Nanobody replacements at a site on TATA-box-binding protein

A cysteine set among nonpolar side chains marks this site on the target, TATA-box-binding protein from Dothideomycetidae. It lies on a sheet, bordered by a short helix and by a loop that offers both polar and hydrophobic groups.

Target sequence: MRIREPKTTALIFASGKMVVTGAKSEDDVKLASRKYTRVLQKLGFNTKFTEFKTQNIVASCDIKFPVRLEGLANRHHMFSSYESELFPGLIYCMMKPKVVLLIFVSGKLVLTGAKVREELYQAFELIYPVLSDFRKT

Starting nanobody: QVQLQESGGGLVQAGGSLRLSCAVSGITSDDYWMYWYRQAPGKQRELVAIIYLSDITVYADSAKGRFTISRDNTKNTVYLQMDNLKPEDTAVYYCNAKVLSNRYWGQGTQVTVSS

This is the structural model for those sequences.
């Protein structure tokens, strides 16, 4: 069996959550999710498609390098808050897409506030160059 | 015009509770971050709690477990629920909204905690 090359891509997090990118609507995400679920089932994973609902979606990932949070906050002060006395991470409120990112010195990220999973991928694609510019060496 | 109006301050005995309100006008309920600060006499203004977009919250150590910041988007109002109050919580409490580079301040509301 071959996986077709649609304009969507699935990421599977260690938590077991599946995030689909490239879809332009909730119906496209449902269709893509069924496709990827079926492929995983054929590969022997015990998954099944359930009804997809629009809600706040949370994802986490590790970019595998540490980040200079103070520098990031200074350069991106309009969108970021780094109050280390209150919270050890930087809070980045991205406006387009509307996603909140929690960014830790370790390179671990939490992305939340998305209405559809595509927004999480878009937010990650946009933030990754910023994080790379502030890699802690 | 963006305006912030605090209310709910007053005199309360130690161990009591108060709920502060910050009513916001002139900006949309999902477009601002809200900060609560407090300032005791002779001290610097200190940050107490923040609520960001998507209702992400953070708290100062002095507030954790006793204070809760929340938002009601239908009333365009942010609250600070303060429980188990101590005399050390006596201060003028200010709300401050951040919209991108802009910050807007309320006039402050007095909280007095007696033993």
């Amino acid at each position: 069996m071959r996986i077709r090359e649609p304009k969507t891509t699935a990421l599977i997090f260690a938590s077991g959550k599946m995030v689909v990118t490239g879809a332009k609507s909730e119906d496209d995400v449902k269709l893509a999710s069924r496709k990827y679920t079926r492929v995983l089932q054929k590969l022997g994973f015990n998954t099944k498609f359930t009804e997809f609902k629009t809600q706040n979606i949370v994802a986490s990932c590790d970019i595998k390098f540490p980040v200079r949070l103070e520098g990031l906050a200074n350069r991106h002060h309009m969108f970021s808050s780094y109050e280390s006395e209150l919270f050890p991470g930087l809070i980045y409120c991205m406006m387009k897409p509307k996603v909140v990112l929690l960014i830790f010195v370790s390179g671990k990220l939490v992305l939340t506030g998305a209405k559809v999973r595509e927004e999480l991928y878009q937010a990650f694609e946009l933030i990754y160059p910023v994080l790379s510019d502030f890699r802690k060496t | 015009q963006v305006q912030l109006q605090e209310s709910g301050g007053g005199l309360v005995q130690a161990g009591g509770s108060l709920r502060l309100s910050c009513a916001v006008s002139g900006i949309t309920s999902d477009d601002y971050w809200m900060y609560w600060y407090r300032q005791a006499p002779g001290k610097q203004r200190e940050l107490v709690a923040i609520i960001y977009l998507s209702d992400i919250t953070v708290y100062a150590d002095s507030a954790k477990g006793r204070f809760t910041i929340s938002r009601d988007n239908t009333k365009n109002t942010v609250y600070l629920q303060m429980d188990n109050l101590k005399p050390e919580d006596t201060a003028v409490y200010y709300c401050n909204a951040k919209v991108l580079s802009n910050r807007y301040w309320g006039q402050g509301t007095q909280v007095t905690v007696s033993s």

Structures and outcomes are computed rather than measured, with each effect on binding inferred from a modelled interface. Numbering is sequential along each chain and follows no antibody scheme.

In the starting design, the first running best, CDR2 covers the target's sheet around Cys93 and joins the framework against the target's loop at Leu86. CDR1 forms a salt bridge with target Lys98, and CDR3 meets the helix at target His77, Met78 and Phe79.

Design 1. I56K and Y59W alter CDR2, where Ile56 rests on target Val100 and Thr112, and Tyr59 grazes target Leu86. The pair is predicted to weaken binding greatly. No reliable pose emerges, so the new contacts are unknown. A charge on a largely nonpolar patch may be costly, though the bulkier tryptophan could also contribute.

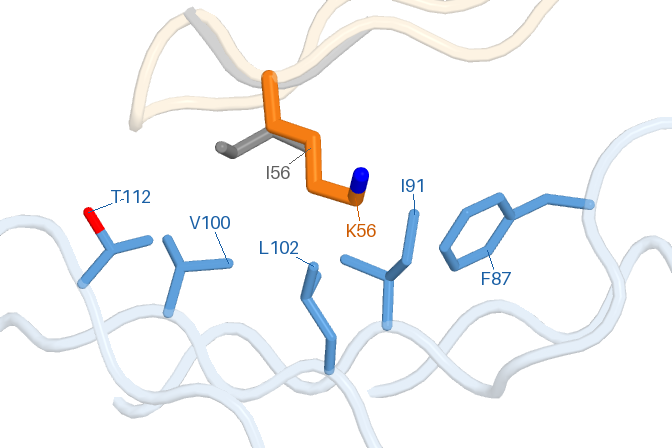
I56K laid onto the earlier pose near target Phe87, Val100 and Thr112, with the old side chain gray, the new one orange and target residues blue. Throughout, dashed lines are the polar contacts of just the one model drawn; the description keeps to bonds found in a majority of the models.

Design 2. Y35N replaces a CDR1 tyrosine that brushes target Ser81, and L100V shortens a CDR3 leucine lying against target Met78 and Phe79. This design is predicted to bind much worse than the start. It cannot be placed on the target with confidence. Both side chains shrink, which may remove support along the helix and the adjoining loop.

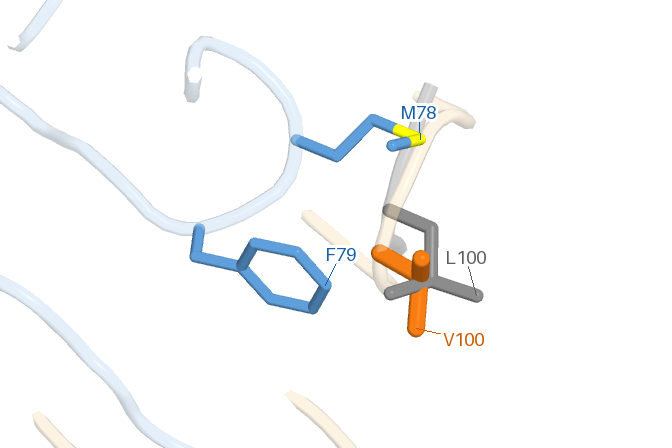
L100V beside target Met78 and Phe79.

Design 3. I56F changes the binder residue over target Val100 and Thr112, while S101G removes a CDR3 side chain in light contact with target His77 and Met78. Together they are expected to reduce affinity. Phe56 meets target Phe87, Ile91 and Leu102 instead, and Gly101 only skims target Met78. The ring may be too large for the original spot, or glycine may loosen CDR3.

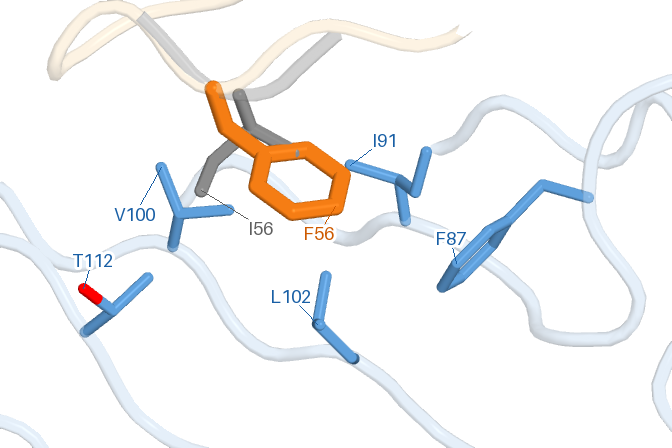
I56F among target Phe87, Ile91, Val100, Leu102 and Thr112.

Design 4. W33S, S54L and D55N come together. In CDR1, Trp33 covers target Phe79, Ser80, Ser81 and Cys93; in CDR2, Ser54 just reaches target Val100 and Gly113, and Asp55 has no lasting contact. The combination is predicted to strengthen binding greatly and becomes the running best. Leu54 now lies across target Lys98, Val99, Val100 and Gly113. Ser33 keeps only a faint contact with target Cys93, and Asn55 stays free, but binder Tyr35 gains a hydrogen bond to target Ser81 and binder Ile50 reaches target Glu83. Leucine probably buries more of the sheet, and losing the tryptophan may let its neighbours settle closer, although these effects are not separated.

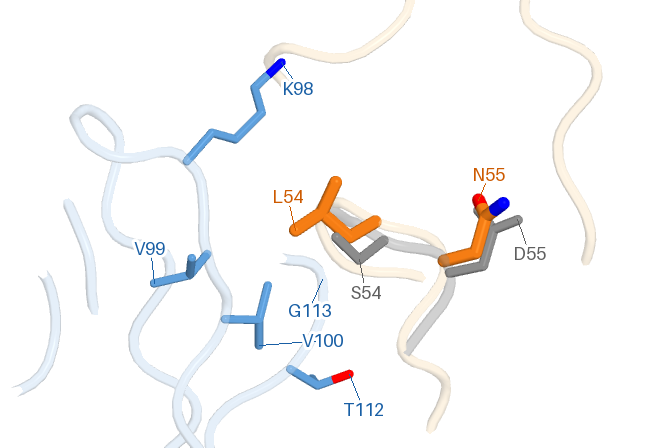
S54L and D55N with target Lys98, Val99, Val100 and Gly113.

Design 5. L53P and I56V act on CDR2, where Leu53 touches target Cys93 and Met95, and Ile56 touches target Val100 and Thr112. They are expected to enhance affinity, and both pass into the running best. Pro53 retains target Cys93 and Val56 retains target Val100. These reduced contacts do not explain the gain, but proline may steady the loop in a suitable shape.

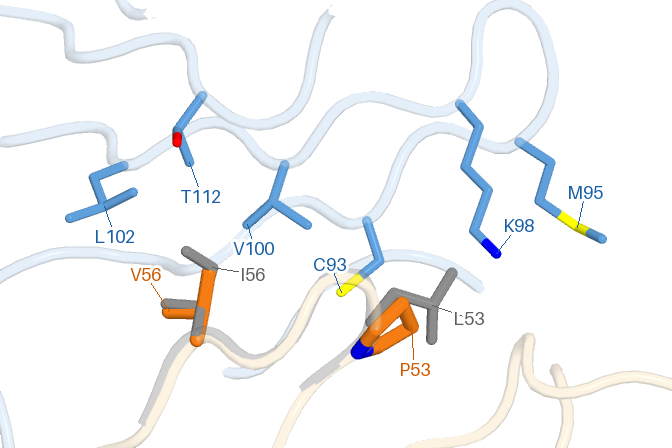
L53P and I56V near target Cys93, Met95, Val100 and Thr112.

Design 6. The binder replacements are L54A, N55D and V56I. Leu54 spans target Lys98 to Val100 and Gly113, Asn55 has no steady partner, and Val56 sits on target Val100. The result is predicted to bind worse than the running best. Ala54 makes only glancing contacts, Asp55 stays free and Ile56 shifts to target Thr112. Lost coverage of the sheet plausibly outweighs the contacts gained by binder Asp31 and Leu100.

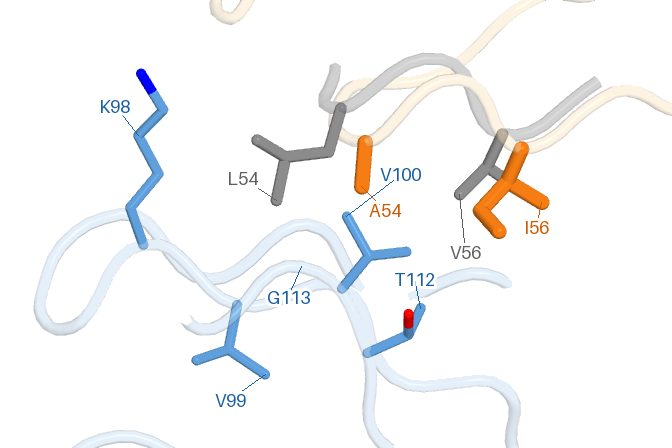
L54A and V56I with target Lys98, Val100, Thr112 and Gly113.

Design 7. M34V and N55D change binder residues without steady target contacts, while S101A replaces a serine now hydrogen-bonded to target His77. Predicted affinity is essentially unchanged, and the running best stays. Ala101 lightly touches target His77 and Met78, and binder Lys98 gains a hydrogen bond to the backbone of target Met78. The serine's bond seems dispensable, or its loss is offset.

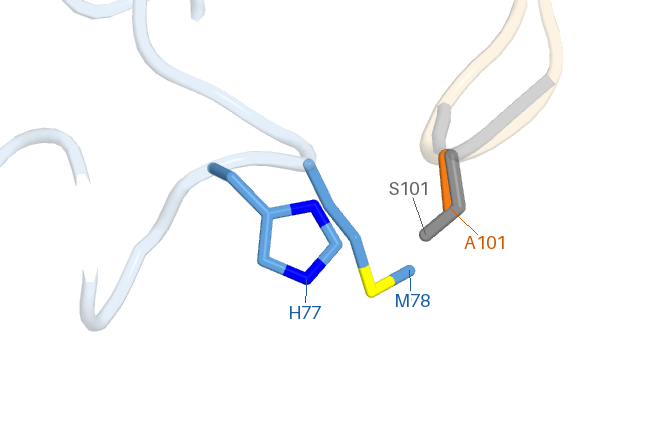
S101A beside target His77 and Met78.

Design 8. Y52K and L54F both fall in CDR2. Tyr52 hydrogen-bonds to target Ser81 and leans on target Ile91 and Cys93, while Leu54 covers the patch around target Val100. The replacements are expected to reduce affinity sharply. No dependable pose results. Lysine probably cannot reproduce tyrosine's combination of flat ring and hydroxyl, and phenylalanine may fit poorly in leucine's place.

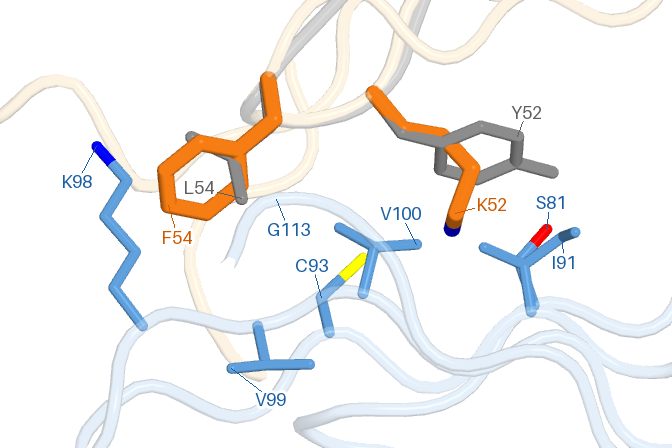
Y52K and L54F laid onto the earlier pose near target Ser81, Ile91, Cys93 and Val100.

Design 9. D30N neutralizes a CDR1 aspartate that forms a salt bridge with target Lys98, and L100V trims the binder leucine resting on target Met78. Binding is predicted to weaken greatly. Asn30 still hydrogen-bonds to that lysine, but without charge pairing, and Val100 of the binder scarcely reaches the methionine. Either loss could matter; design 2 shares L100V but does not isolate it either.

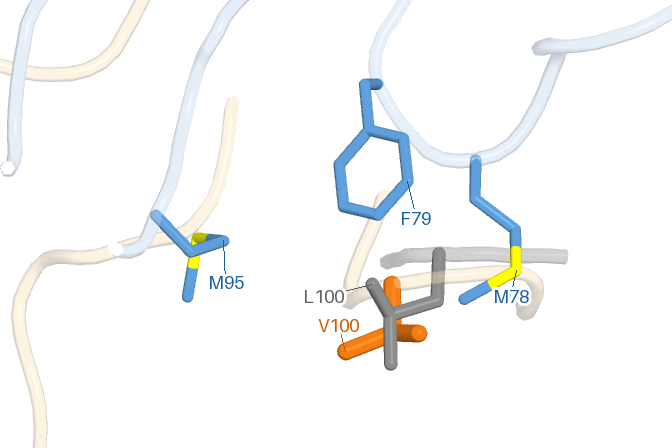
L100V with target Met78, Phe79 and Met95.

Design 10. I50L and P53E modify CDR2, where Ile50 contacts target Glu83 and Leu86, and Pro53 contacts target Cys93. This variant is predicted to bind far worse. Its placement is too uncertain to assign contacts. Glutamate brings charge to a spot that accommodates nonpolar leucine or proline, a possible penalty, and different branching at binder position 50 may add to it.

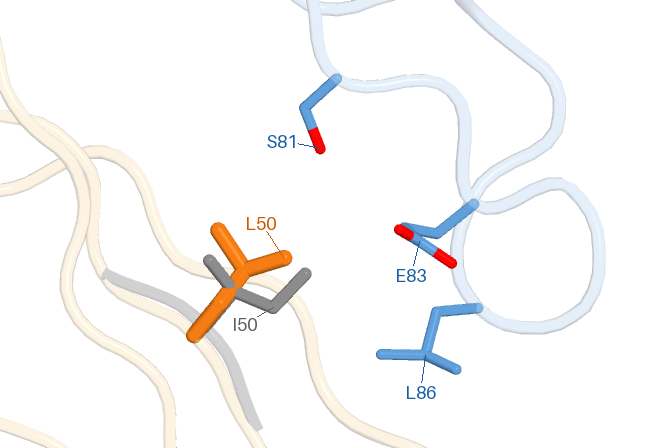
I50L laid onto the earlier pose beside target Ser81, Glu83 and Leu86.

Design 11. M34V in CDR1 and V99L in CDR3 replace residues that make no sustained contact with the target. The pair is predicted to strengthen binding and is carried forward in the running best. Neither new side chain engages the target, but binder Leu100 adds target Phe79 and Met95 to its contact with Met78. An indirect adjustment of CDR3 is plausible. M34V also appears in the neutral design 7, which hints at a role for V99L without establishing it.

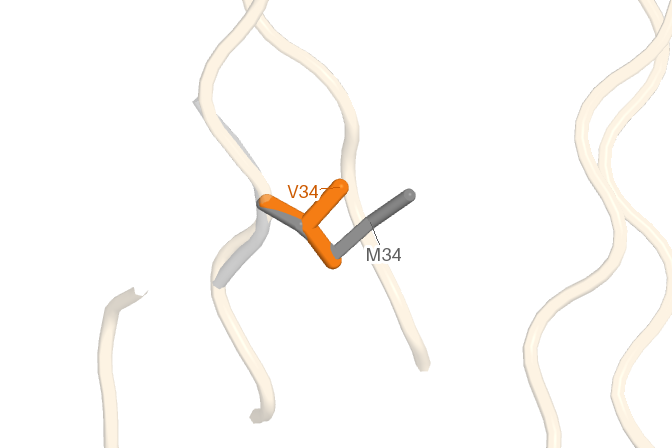
M34V, with no target residue close enough to be drawn.

Design 12. L54R and L100R put arginine in place of two binder leucines, one on the sheet around target Val100, the other against target Met78, Phe79 and Met95. A large reduction in affinity is expected. Arg54 hydrogen-bonds to the backbone of target Gly113 but lies near the positive target Lys115, while Arg100 keeps only target Met78. Charge repulsion and lost nonpolar contact probably outweigh the new bond.

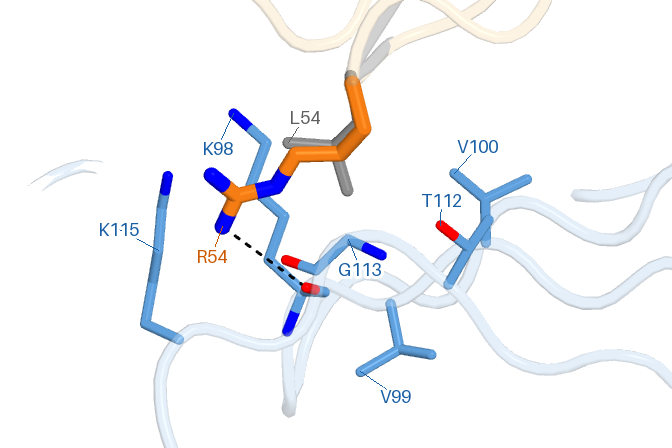
L54R near target Lys98, Val100, Gly113 and Lys115.

Design 13. D30S, N55D and V58K are combined. Binder Asp30 pairs with target Lys98, Asn55 has no regular contact, and Val58 in CDR2 nestles against target Leu86 and Phe87. The set is predicted to weaken binding severely. With no trustworthy pose, the cause is uncertain, but removing a salt bridge and placing a charge against hydrophobic loop residues are both candidates.

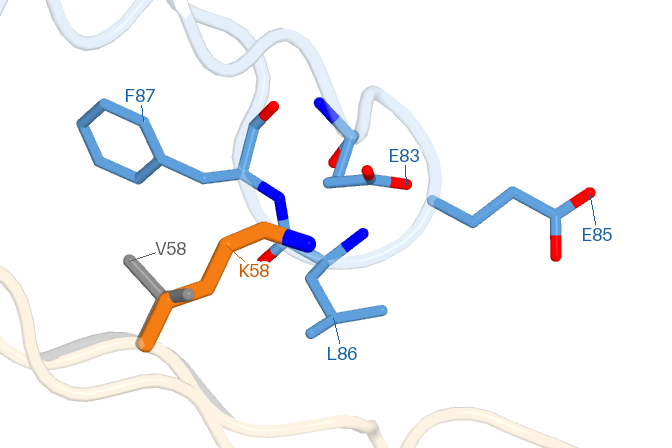
V58K laid onto the earlier pose near target Glu83, Glu85, Leu86 and Phe87.

Design 14. L54V shortens the binder leucine spanning target Lys98 to Val100 and Gly113, and V58K replaces the valine on target Leu86 and Phe87. The design is predicted to bind much worse than the running best. Val54 loses target Val99, while Lys58 still contacts both loop residues. Valine may be too short for the sheet patch, and lysine may pay a price for shedding water beside nonpolar groups.

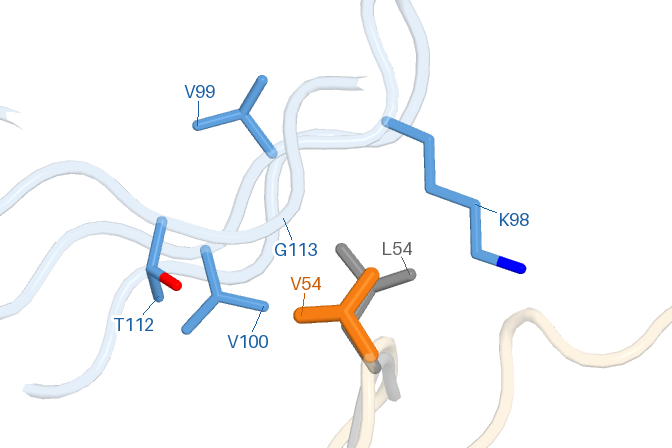
L54V with target Lys98, Val99, Val100 and Gly113.

Design 15. S33D and S101R replace two binder serines at the fringe of contact, the first with target Cys93 and the second with target His77 and Met78. They are expected to reduce affinity and are not kept. Asp33 remains marginal, Arg101 presses against target Met78, and binder Leu100 loses target Met95. The arginine may displace its neighbour, or aspartate may be poorly suited to the cysteine's nonpolar surroundings.

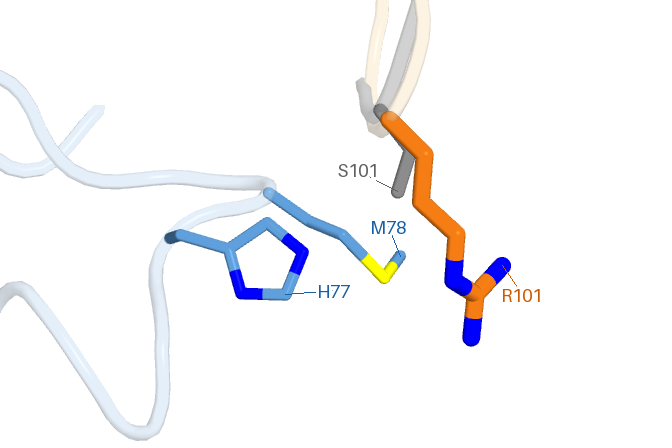
S101R beside target His77 and Met78.

The best design overall is design 11, which is predicted to bind far better than the start. It carries W33S, S54L and D55N from design 4, L53P and I56V from design 5, and its own M34V and V99L.

Final nanobody: QVQLQESGGGLVQAGGSLRLSCAVSGITSDDYSVYWYRQAPGKQRELVAIIYPLNVTVYADSAKGRFTISRDNTKNTVYLQMDNLKPEDTAVYYCNAKLLSNRYWGQGTQVTVSS

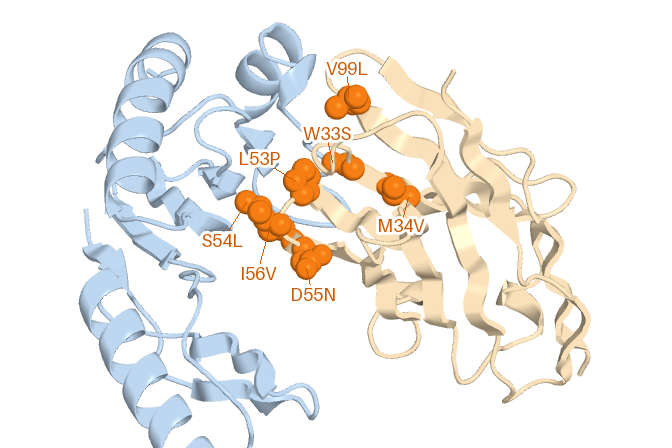
The whole final complex, with the target pale blue, the binder pale orange and side chains that differ from the start as orange spheres.

For this target, the predictions favor a closely fitted nonpolar surface. Over the target's sheet, the binder presents leucine at 54, compact proline and valine at 53 and 56, and tyrosine at 52. Binder Leu47, Ile50, Val58 and Ala60 surround target Leu86, and binder Leu100 reaches target Met78, Phe79 and Met95.

The favored polar residues have specific partners: binder Asp30 and Asp31 pair with target Lys98, binder Tyr35 and Tyr52 hydrogen-bond to target Ser81, and the binder's own Lys98 bonds to the backbone of target His77 and Ser80. Because the replacements come in groups, single-position preferences remain inferences. Within that limit, the predictions favor keeping binder position 30 acidic and 33 small and neutral, not shortening the leucines at 54 and 100, and avoiding charged side chains at 52, 53, 54, 56, 58 and 100.